Researcher: The target is a DUF4410 domain-containing protein from Nitratireductor sp., possibly just one domain of it, and the binder is a 72-residue minibinder.

Target sequence: MFRCFMVSSLLLTAAPAAAAQIDWPQQIAGLDGVTVGCSNANKEKYAAKLCSDMTGHVMAELQKANIAADDLGAWYSHDEEEPAKPGTMATPLKVTIFVRGTNSGGTHAINLRSRLSVDYEKAVEAGSEGPVRKGELVLWEGSTTGSGPRDALARAIAGAATEKLDAELKQVIEAWPAAN

Starting binder: MDRILAEPTFEIDGRRYLLIAYEDDDGDAAYVLYLIDPSGGRRRLAYVYLDDPDLPEDELEAIAERLIAAVR

The two are predicted to dock like this:
Amino acid sequence: MFRCFMVSSLLLTAAPAAAAQIDWPQQIAGLDGVTVGCSNANKEKYAAKLCSDMTGHVMAELQKANIAADDLGAWYSHDEEEPAKPGTMATPLKVTIFVRGTNSGGTHAINLRSRLSVDYEKAVEAGSEGPVRKGELVLWEGSTTGSGPRDALARAIAGAATEKLDAELKQVIEAWPAAN
Amino acid sequence: MDRILAEPTFEIDGRRYLLIAYEDDDGDAAYVLYLIDPSGGRRRLAYVYLDDPDLPEDELEAIAERLIAAVR
Repeated sequence: MFRCFMVSSLLLTAAPAAAAQIDWPQQIAGLDGVTVGCSNANKEKYAAKLCSDMTGHVMAELQKANIAADDLGAWYSHDEEEPAKPGTMATPLKVTIFVRGTNSGGTHAINLRSRLSVDYEKAVEAGSEGPVRKGELVLWEGSTTGSGPRDALARAIAGAATEKLDAELKQVIEAWPAAN
Repeated sequence: MDRILAEPTFEIDGRRYLLIAYEDDDGDAAYVLYLIDPSGGRRRLAYVYLDDPDLPEDELEAIAERLIAAVR
């Protein structure tokens, strides 16, 4: 008997006529900035460079657009927690990069995910001291995976992942002034 | 994801949605909203991760409403 299974989602690259896109103006309304960080599953220099390259790129795009942004840096997902958001940014849009890789005989496999999310919080019952639902609302996530020689692969992964993230981030940036 | 907790469907403005609540091996829950096309295929739209997977039915409806509101 299955104890659990993941239901396969539709391929996001199969572009139905944009029927189900994120309503960015509504979703970013009232947010006080953007945090940028990287969750890294590897303690190798190539992965740290992927993190810094991706987070640096996002920070540069946000700064260029005059959007308040804070770089949380990178943390190792196996033994570190995501840094606390800055005290001046109570309700950020979160941009999180996830880097994961393996090496078998000099052939690397690298996965890079980029996530746009906000905090989710809702009281279970109005006016009570009961539990509050806390979590993360993931509004968009892109993934790029490949295998091959480490350095060429890392460059190709960064390029492809940046292209996907930039397409979505552009919509956020364009909507930000009117929504905030 | 190890276990399906719930899988209600909704119809709003002529669109059909499926919310699937999963519990992973760590005990966290993912609440994933899908748009169901007329052919029966699914497209993942948005989702919520929560620290507490044990939700009553009215909370599932609230999550679905929040997720549907995120999509245009």

Where does the binder sit?

Modeller: Its fifth strand pairs with the target's backbone around Glu136 and Val138. Its helix lies against the target's Gln27, Lys122 and Leu137, and its tail meets the target's Gln21 and Asp23. The structures and binding effects discussed here are all computed, and none is measured.

Researcher: The first round puts lysine in place of the binder's Tyr34 and glycine in place of its Ala70. Tyr34, in the fourth strand, has no lasting target contact. Ala70, in the helix, rests against the target's Gln27 and makes a backbone hydrogen bond with Asp23. What happens?

Modeller: Predicted affinity falls sharply, and the starting design stays as the baseline. The variant cannot be placed reliably on the target. Glycine may loosen the helix, or lysine may disturb the binder's fold, but the two effects cannot be separated.

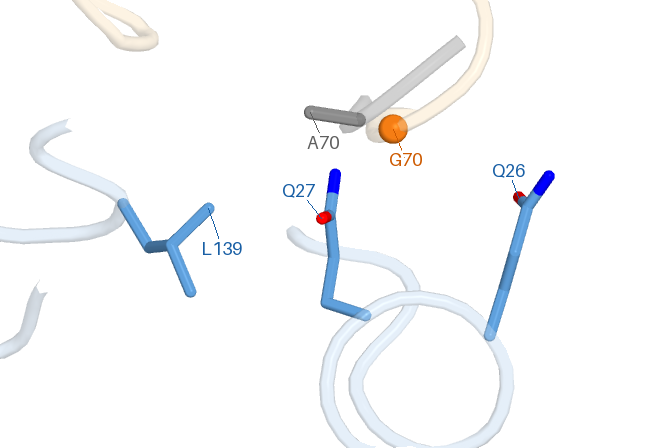
Glycine in place of binder Ala70 near target Gln26, Gln27 and Leu139, with the old side chain gray, the new one orange and target residues blue. Throughout, dashed lines are the polar contacts of just the one model drawn; the text goes by what most predictions agree on, which may be fewer bonds.

Researcher: What about glutamate in place of Arg44, in the binder's fifth strand, with arginine in place of Glu59, in its helix? Arg44 only grazes the target's Glu141, and Glu59 brushes Ala123, Val124 and Arg133.

Modeller: There is a large fall in predicted affinity, so neither is kept. No dependable binding arrangement emerges. Each reversal could bring like charges together, at the target's Glu141 and Arg133 respectively, though either or both might be responsible.

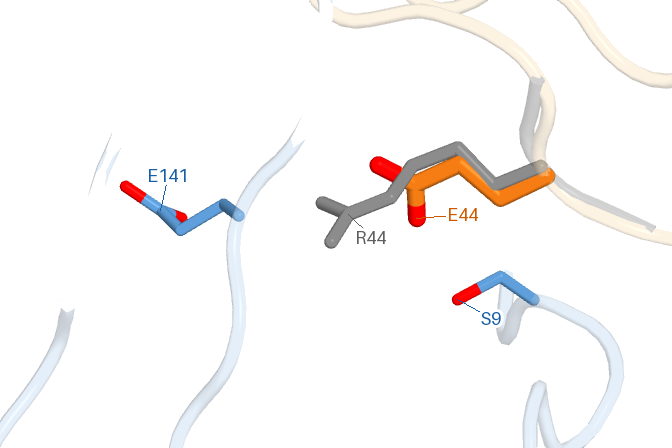
Glutamate in place of binder Arg44, overlaid on the earlier design's pose, with target Ser9 and Glu141.

Researcher: And arginine in place of Tyr49? That fifth-strand binder residue lies against the target's Val138 and bonds backbone to backbone with Glu136.

Modeller: Predicted affinity rises, and this becomes the baseline. Arg49 keeps the backbone bond and adds a salt bridge to Glu136, while the binder's Tyr47 gains a hydrogen bond to the target's Arg115. These gains seem to outweigh having Arg49 near the similarly charged Arg115.

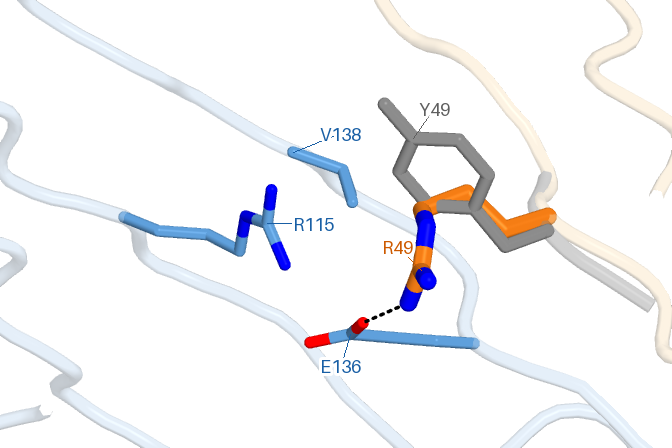
Arginine in place of binder Tyr49, with target Arg115, Glu136 and Val138.

Researcher: On the same binder strand, Leu45 sits against the target's Ala20. How does aspartate in place of Leu45 fare?

Modeller: It is dropped, because predicted affinity falls. Asp45 only skims the target's Ala20, Val138 and Trp140, and the binder shifts. Some new packing appears elsewhere, but binder Arg43 loses its hydrogen bond to Ala20's backbone, and binder Arg72 its salt bridge to Asp23. A short, charged side chain probably suits this nonpolar spot poorly.

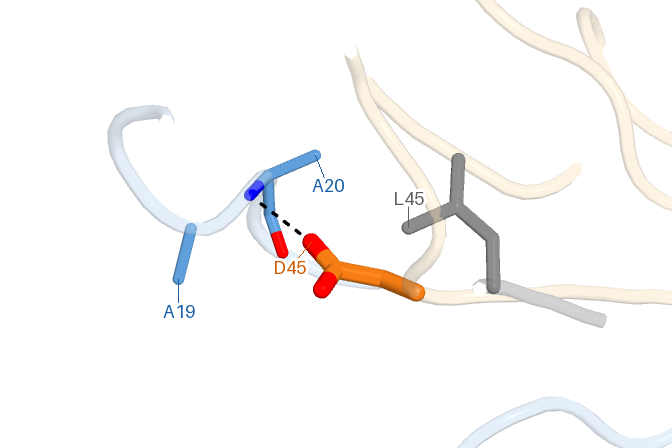
Aspartate in place of binder Leu45, with target Ala19 and Ala20.

Researcher: Further along, the binder's Leu50 nestles against the target's Tyr120 and Arg133. What follows from arginine in place of Leu50?

Modeller: Predicted affinity falls steeply, and leucine stays. The position of the bound variant is uncertain. The likely trouble is that arginine gives up hydrophobic packing on Tyr120 and brings a positive charge toward Arg133.

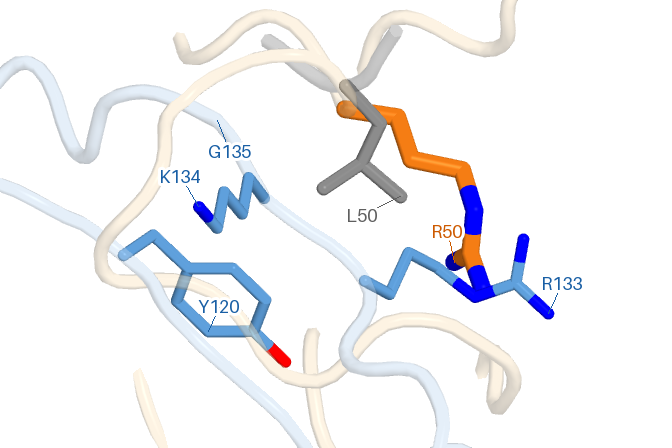
Arginine in place of binder Leu50, overlaid on the earlier design's pose, with target Tyr120, Arg133, Lys134 and Gly135.

Researcher: Asp52, in the following binder loop, forms a salt bridge with the target's Arg133. What does glutamate in place of Asp52 do?

Modeller: It brings a rise in predicted affinity and joins the baseline. Glu52 keeps the bridge and also packs against Arg133, plausibly thanks to its extra methylene group. The gain comes even though binder Asp51 loses its backbone hydrogen bond to the target's Lys134.

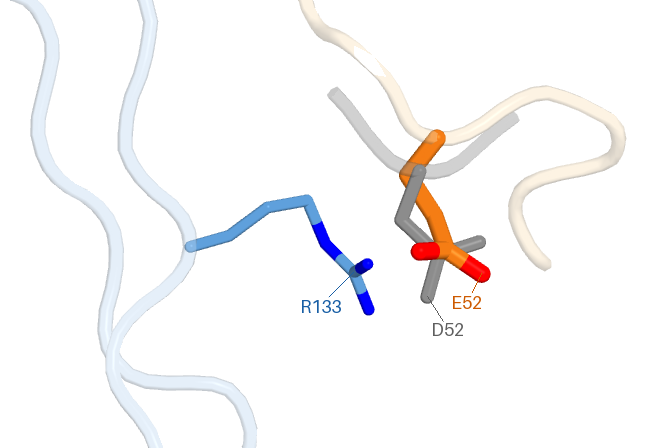
Glutamate in place of binder Asp52, with target Arg133.

Researcher: Now take arginine in place of Asp28, a residue in the binder's fourth strand with no persistent target contact.

Modeller: Predicted affinity falls, and the baseline stands. Arg28 finds no regular partner either, while binder Asp51 regains its backbone bond to the target's Lys134 and leans against it. The contacts do not explain the loss.

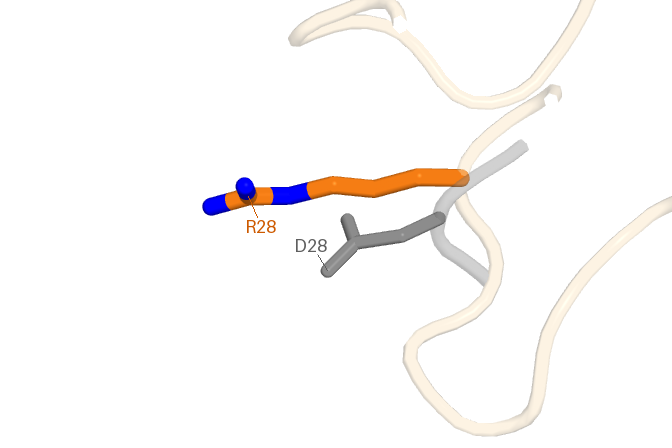
Arginine in place of binder Asp28, with no target residue near enough to draw.

Researcher: What about leucine in place of Arg42 and glutamine in place of Arg43, both in the binder's fifth strand? Arg42 makes no sustained contact, and Arg43 now only brushes the target's Ala19 and Ala20.

Modeller: Together they make predicted affinity rise, and both carry forward. Gln43 settles against Ala20, while Leu42 remains out of contact. A neutral side chain may fit better beside these alanines, but the credit belongs to the pair.

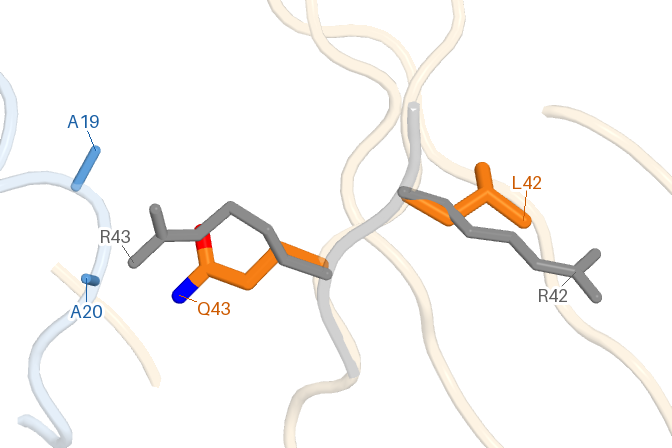
Leucine in place of binder Arg42 and glutamine in place of binder Arg43, with target Ala19 and Ala20.

Researcher: In the binder's helix, consider histidine in place of Ala62 and threonine in place of Ala70. Ala62 touches the target's Lys122, and Ala70 still meets Asp23 and Gln27.

Modeller: Predicted affinity falls, so both alanines remain. His62 still touches Lys122. Thr70 keeps the old contacts and adds the target's Leu137 and Leu139, and binder Val71 reaches Gln21. The extra contact may come with crowding or a less stable helix, since both replacements are bulkier and favor helices less than alanine does.

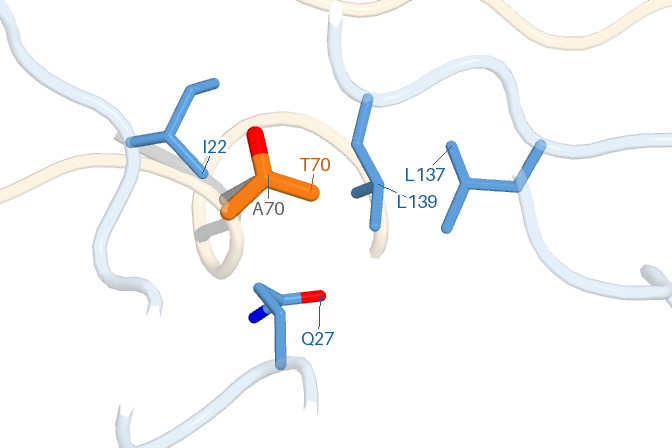
Threonine in place of binder Ala70, with target Ile22, Gln27, Leu137 and Leu139.

Researcher: And histidine in place of binder Arg49, with valine in place of Ala62? Arg49 has its salt bridge and backbone bond to the target's Glu136, touches Val138 and lies near Arg115. Ala62 rests on Lys122.

Modeller: This pair also gives a fall in predicted affinity and is set aside. His49 retains only the backbone bond, Val62 stays against Lys122, and binder Arg72 recovers its bridge to Asp23. Losing the Glu136 bridge is a plausible cause, consistent with arginine's advantage over tyrosine, although valine may contribute.

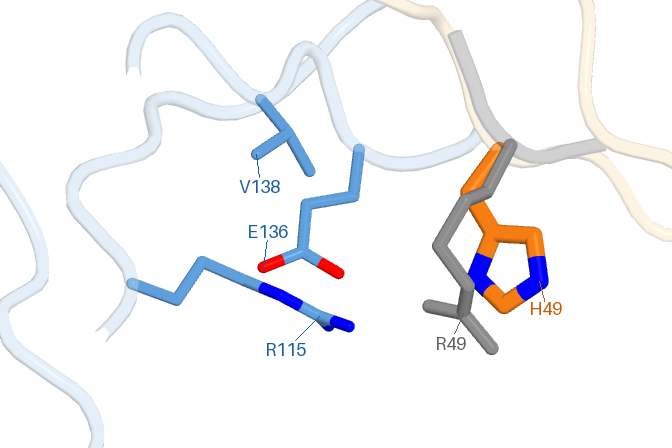
Histidine in place of binder Arg49, with target Arg115, Glu136 and Val138.

Researcher: The binder's Glu59 now forms a salt bridge with the target's Arg133. What of glutamine in place of Glu59, along with threonine in place of Ala70, which adjoins the target's Asp23 and Gln27?

Modeller: The baseline is retained, as predicted affinity falls. Gln59 only grazes Lys122 and Arg133, while Thr70 again adds Leu137 and Leu139. The binder shifts, gaining contacts with the target's Ala18, Tyr120 and Lys134. The lost charge may matter, but threonine appears in both of these losing helix variants, so the cause stays open.

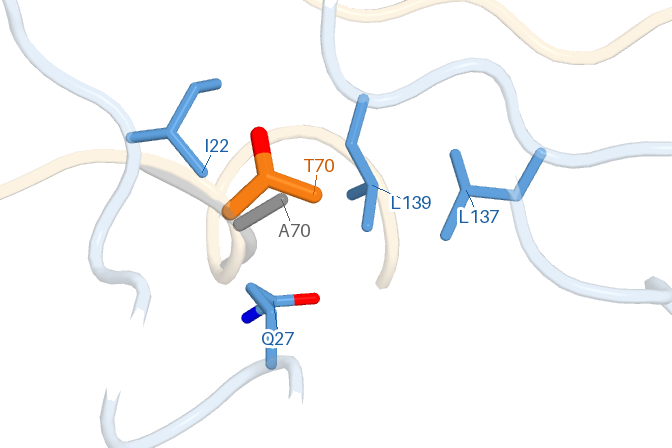
Threonine in place of binder Ala70, with target Ile22, Gln27, Leu137 and Leu139.

Researcher: On the current baseline, binder Asp28 still has no stable target contact. How does arginine in place of Asp28 do here?

Modeller: Again predicted affinity falls, and the change is left out. Arg28 has no steady partner, and the binder moves. Its Leu35 reaches the target's Ala19 and Ala20 and its Asp51 bonds to Lys134, but its Leu55 leaves Arg133. Why a noncontacting change does this is unclear.

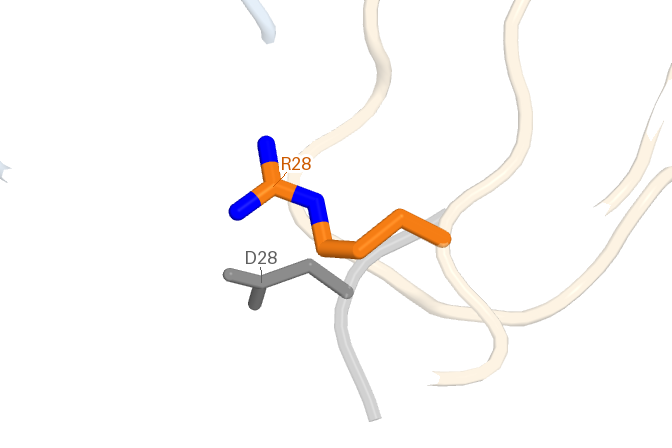
Arginine in place of binder Asp28, with no target residue within drawing range.

Researcher: Next come arginine in place of Asp26 and proline in place of Asp51. Both are in binder loops, and neither holds a steady target contact in the baseline.

Modeller: Predicted affinity rises, making this the new baseline. Arg26 forms a salt bridge with the target's Asp79. Pro51 lightly touches the target's Lys134, and binder Leu50 now packs there too. The charge pairing could help, as could a stiffer loop, but neither change is tested alone.

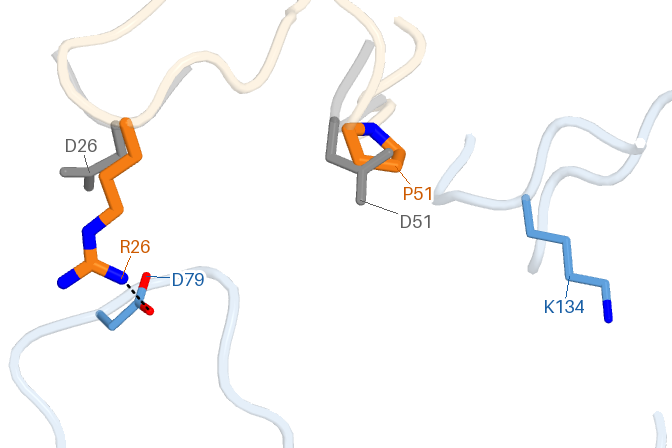
Arginine in place of binder Asp26 and proline in place of binder Asp51, with target Asp79 and Lys134.

Researcher: What about glutamate in place of Gly41, a fifth-strand binder residue that does not engage the target?

Modeller: Predicted affinity is essentially unchanged, and glycine is kept. Glu41 makes no lasting contact either, which probably explains the indifference.

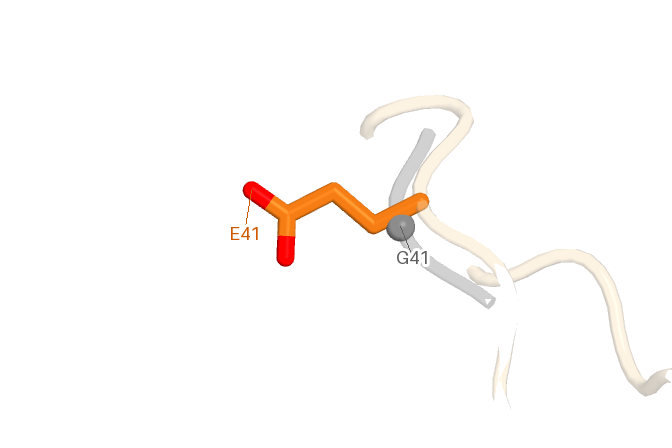
Glutamate in place of binder Gly41, with no target residue close enough to show.

Researcher: Suppose arginine in place of Asp28 comes with glycine in place of Ala29. Neither fourth-strand binder residue has a regular target contact.

Modeller: This time predicted affinity rises, and both enter the baseline. Arg28 hydrogen-bonds to the backbone of the target's Asp79, while Gly29 makes no steady contact. Since this arginine alone loses on earlier baselines, context seems to matter. Glycine may let the backbone adjust, or binder Arg26 may already hold this region near Asp79.

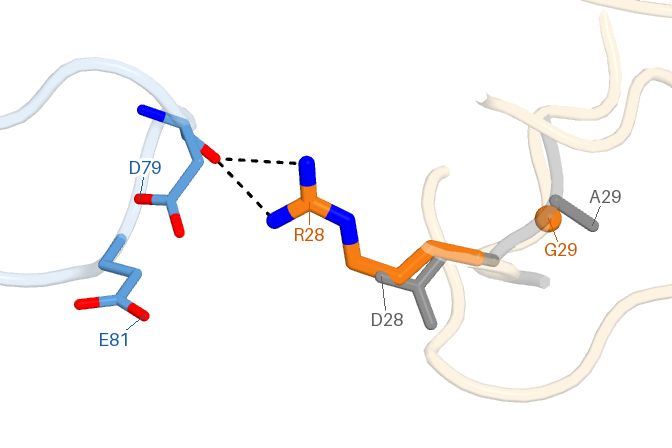
Arginine in place of binder Asp28 and glycine in place of binder Ala29, with target Asp79 and Glu81.

Researcher: And glutamate in place of Arg28, the binder residue now bonded to the backbone of the target's Asp79?

Modeller: Predicted affinity holds about level, so the baseline keeps arginine. Glu28 has no lasting contact, and binder Val71 loses its packing against the target's Ala20. The Arg28 hydrogen bond therefore seems dispensable, and the preceding gain may owe more to Gly29.

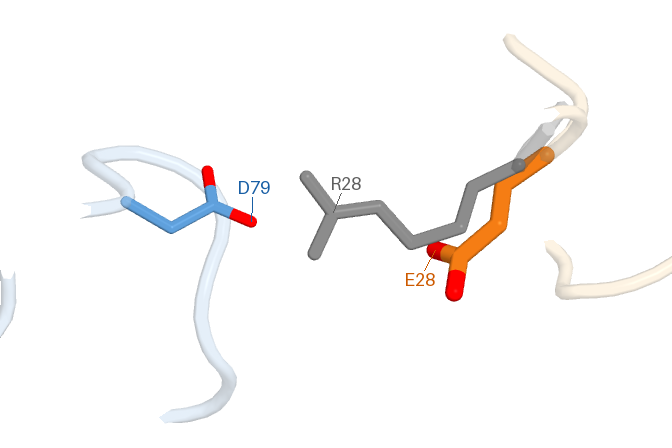
Glutamate in place of binder Arg28, with target Asp79.

Researcher: Which design is best overall?

Modeller: The one carrying Arg26, Arg28, Gly29, Leu42, Gln43, Arg49, Pro51 and Glu52. Its predicted affinity is far above the starting design's, and its interface is modelled with confidence.

Final binder: MDRILAEPTFEIDGRRYLLIAYEDDRGRGAYVLYLIDPSGGLQRLAYVRLPEPDLPEDELEAIAERLIAAVR

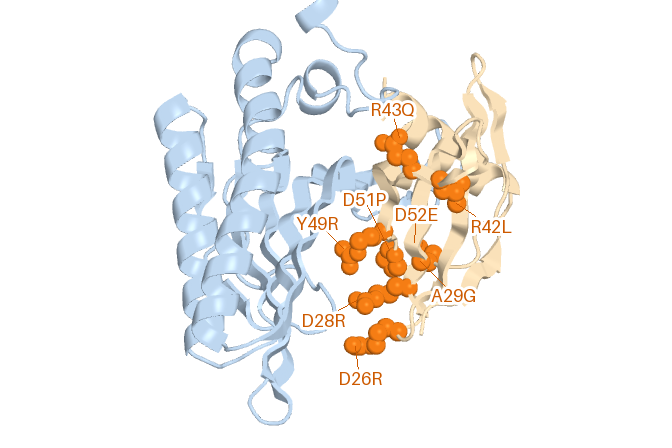
The whole final complex, with the target pale blue, the binder pale orange and side chains that differ from the start as orange spheres.

Researcher: So what does this target want from a binder?

Modeller: The predictions favor a strand paired with the target's Glu136 and Val138, with binder Tyr47 hydrogen-bonding to Arg115 and Glu141. Single changes give the clearest guidance: leucine at binder position 45 against Ala20, leucine at 50 against Tyr120, arginine at 49 for Glu136, and glutamate at 52 for Arg133.

Paired changes lend weaker support to binder Arg26 facing the target's Asp79, Gln43 beside Ala20, Glu59 near Arg133, Gly29 and Pro51, and to keeping alanine at 62 and 70. The predictions discourage aspartate at 45, arginine at 50 and, less certainly, reversing the charges at 44 and 59. Added contacts alone do not ensure a rise in predicted affinity.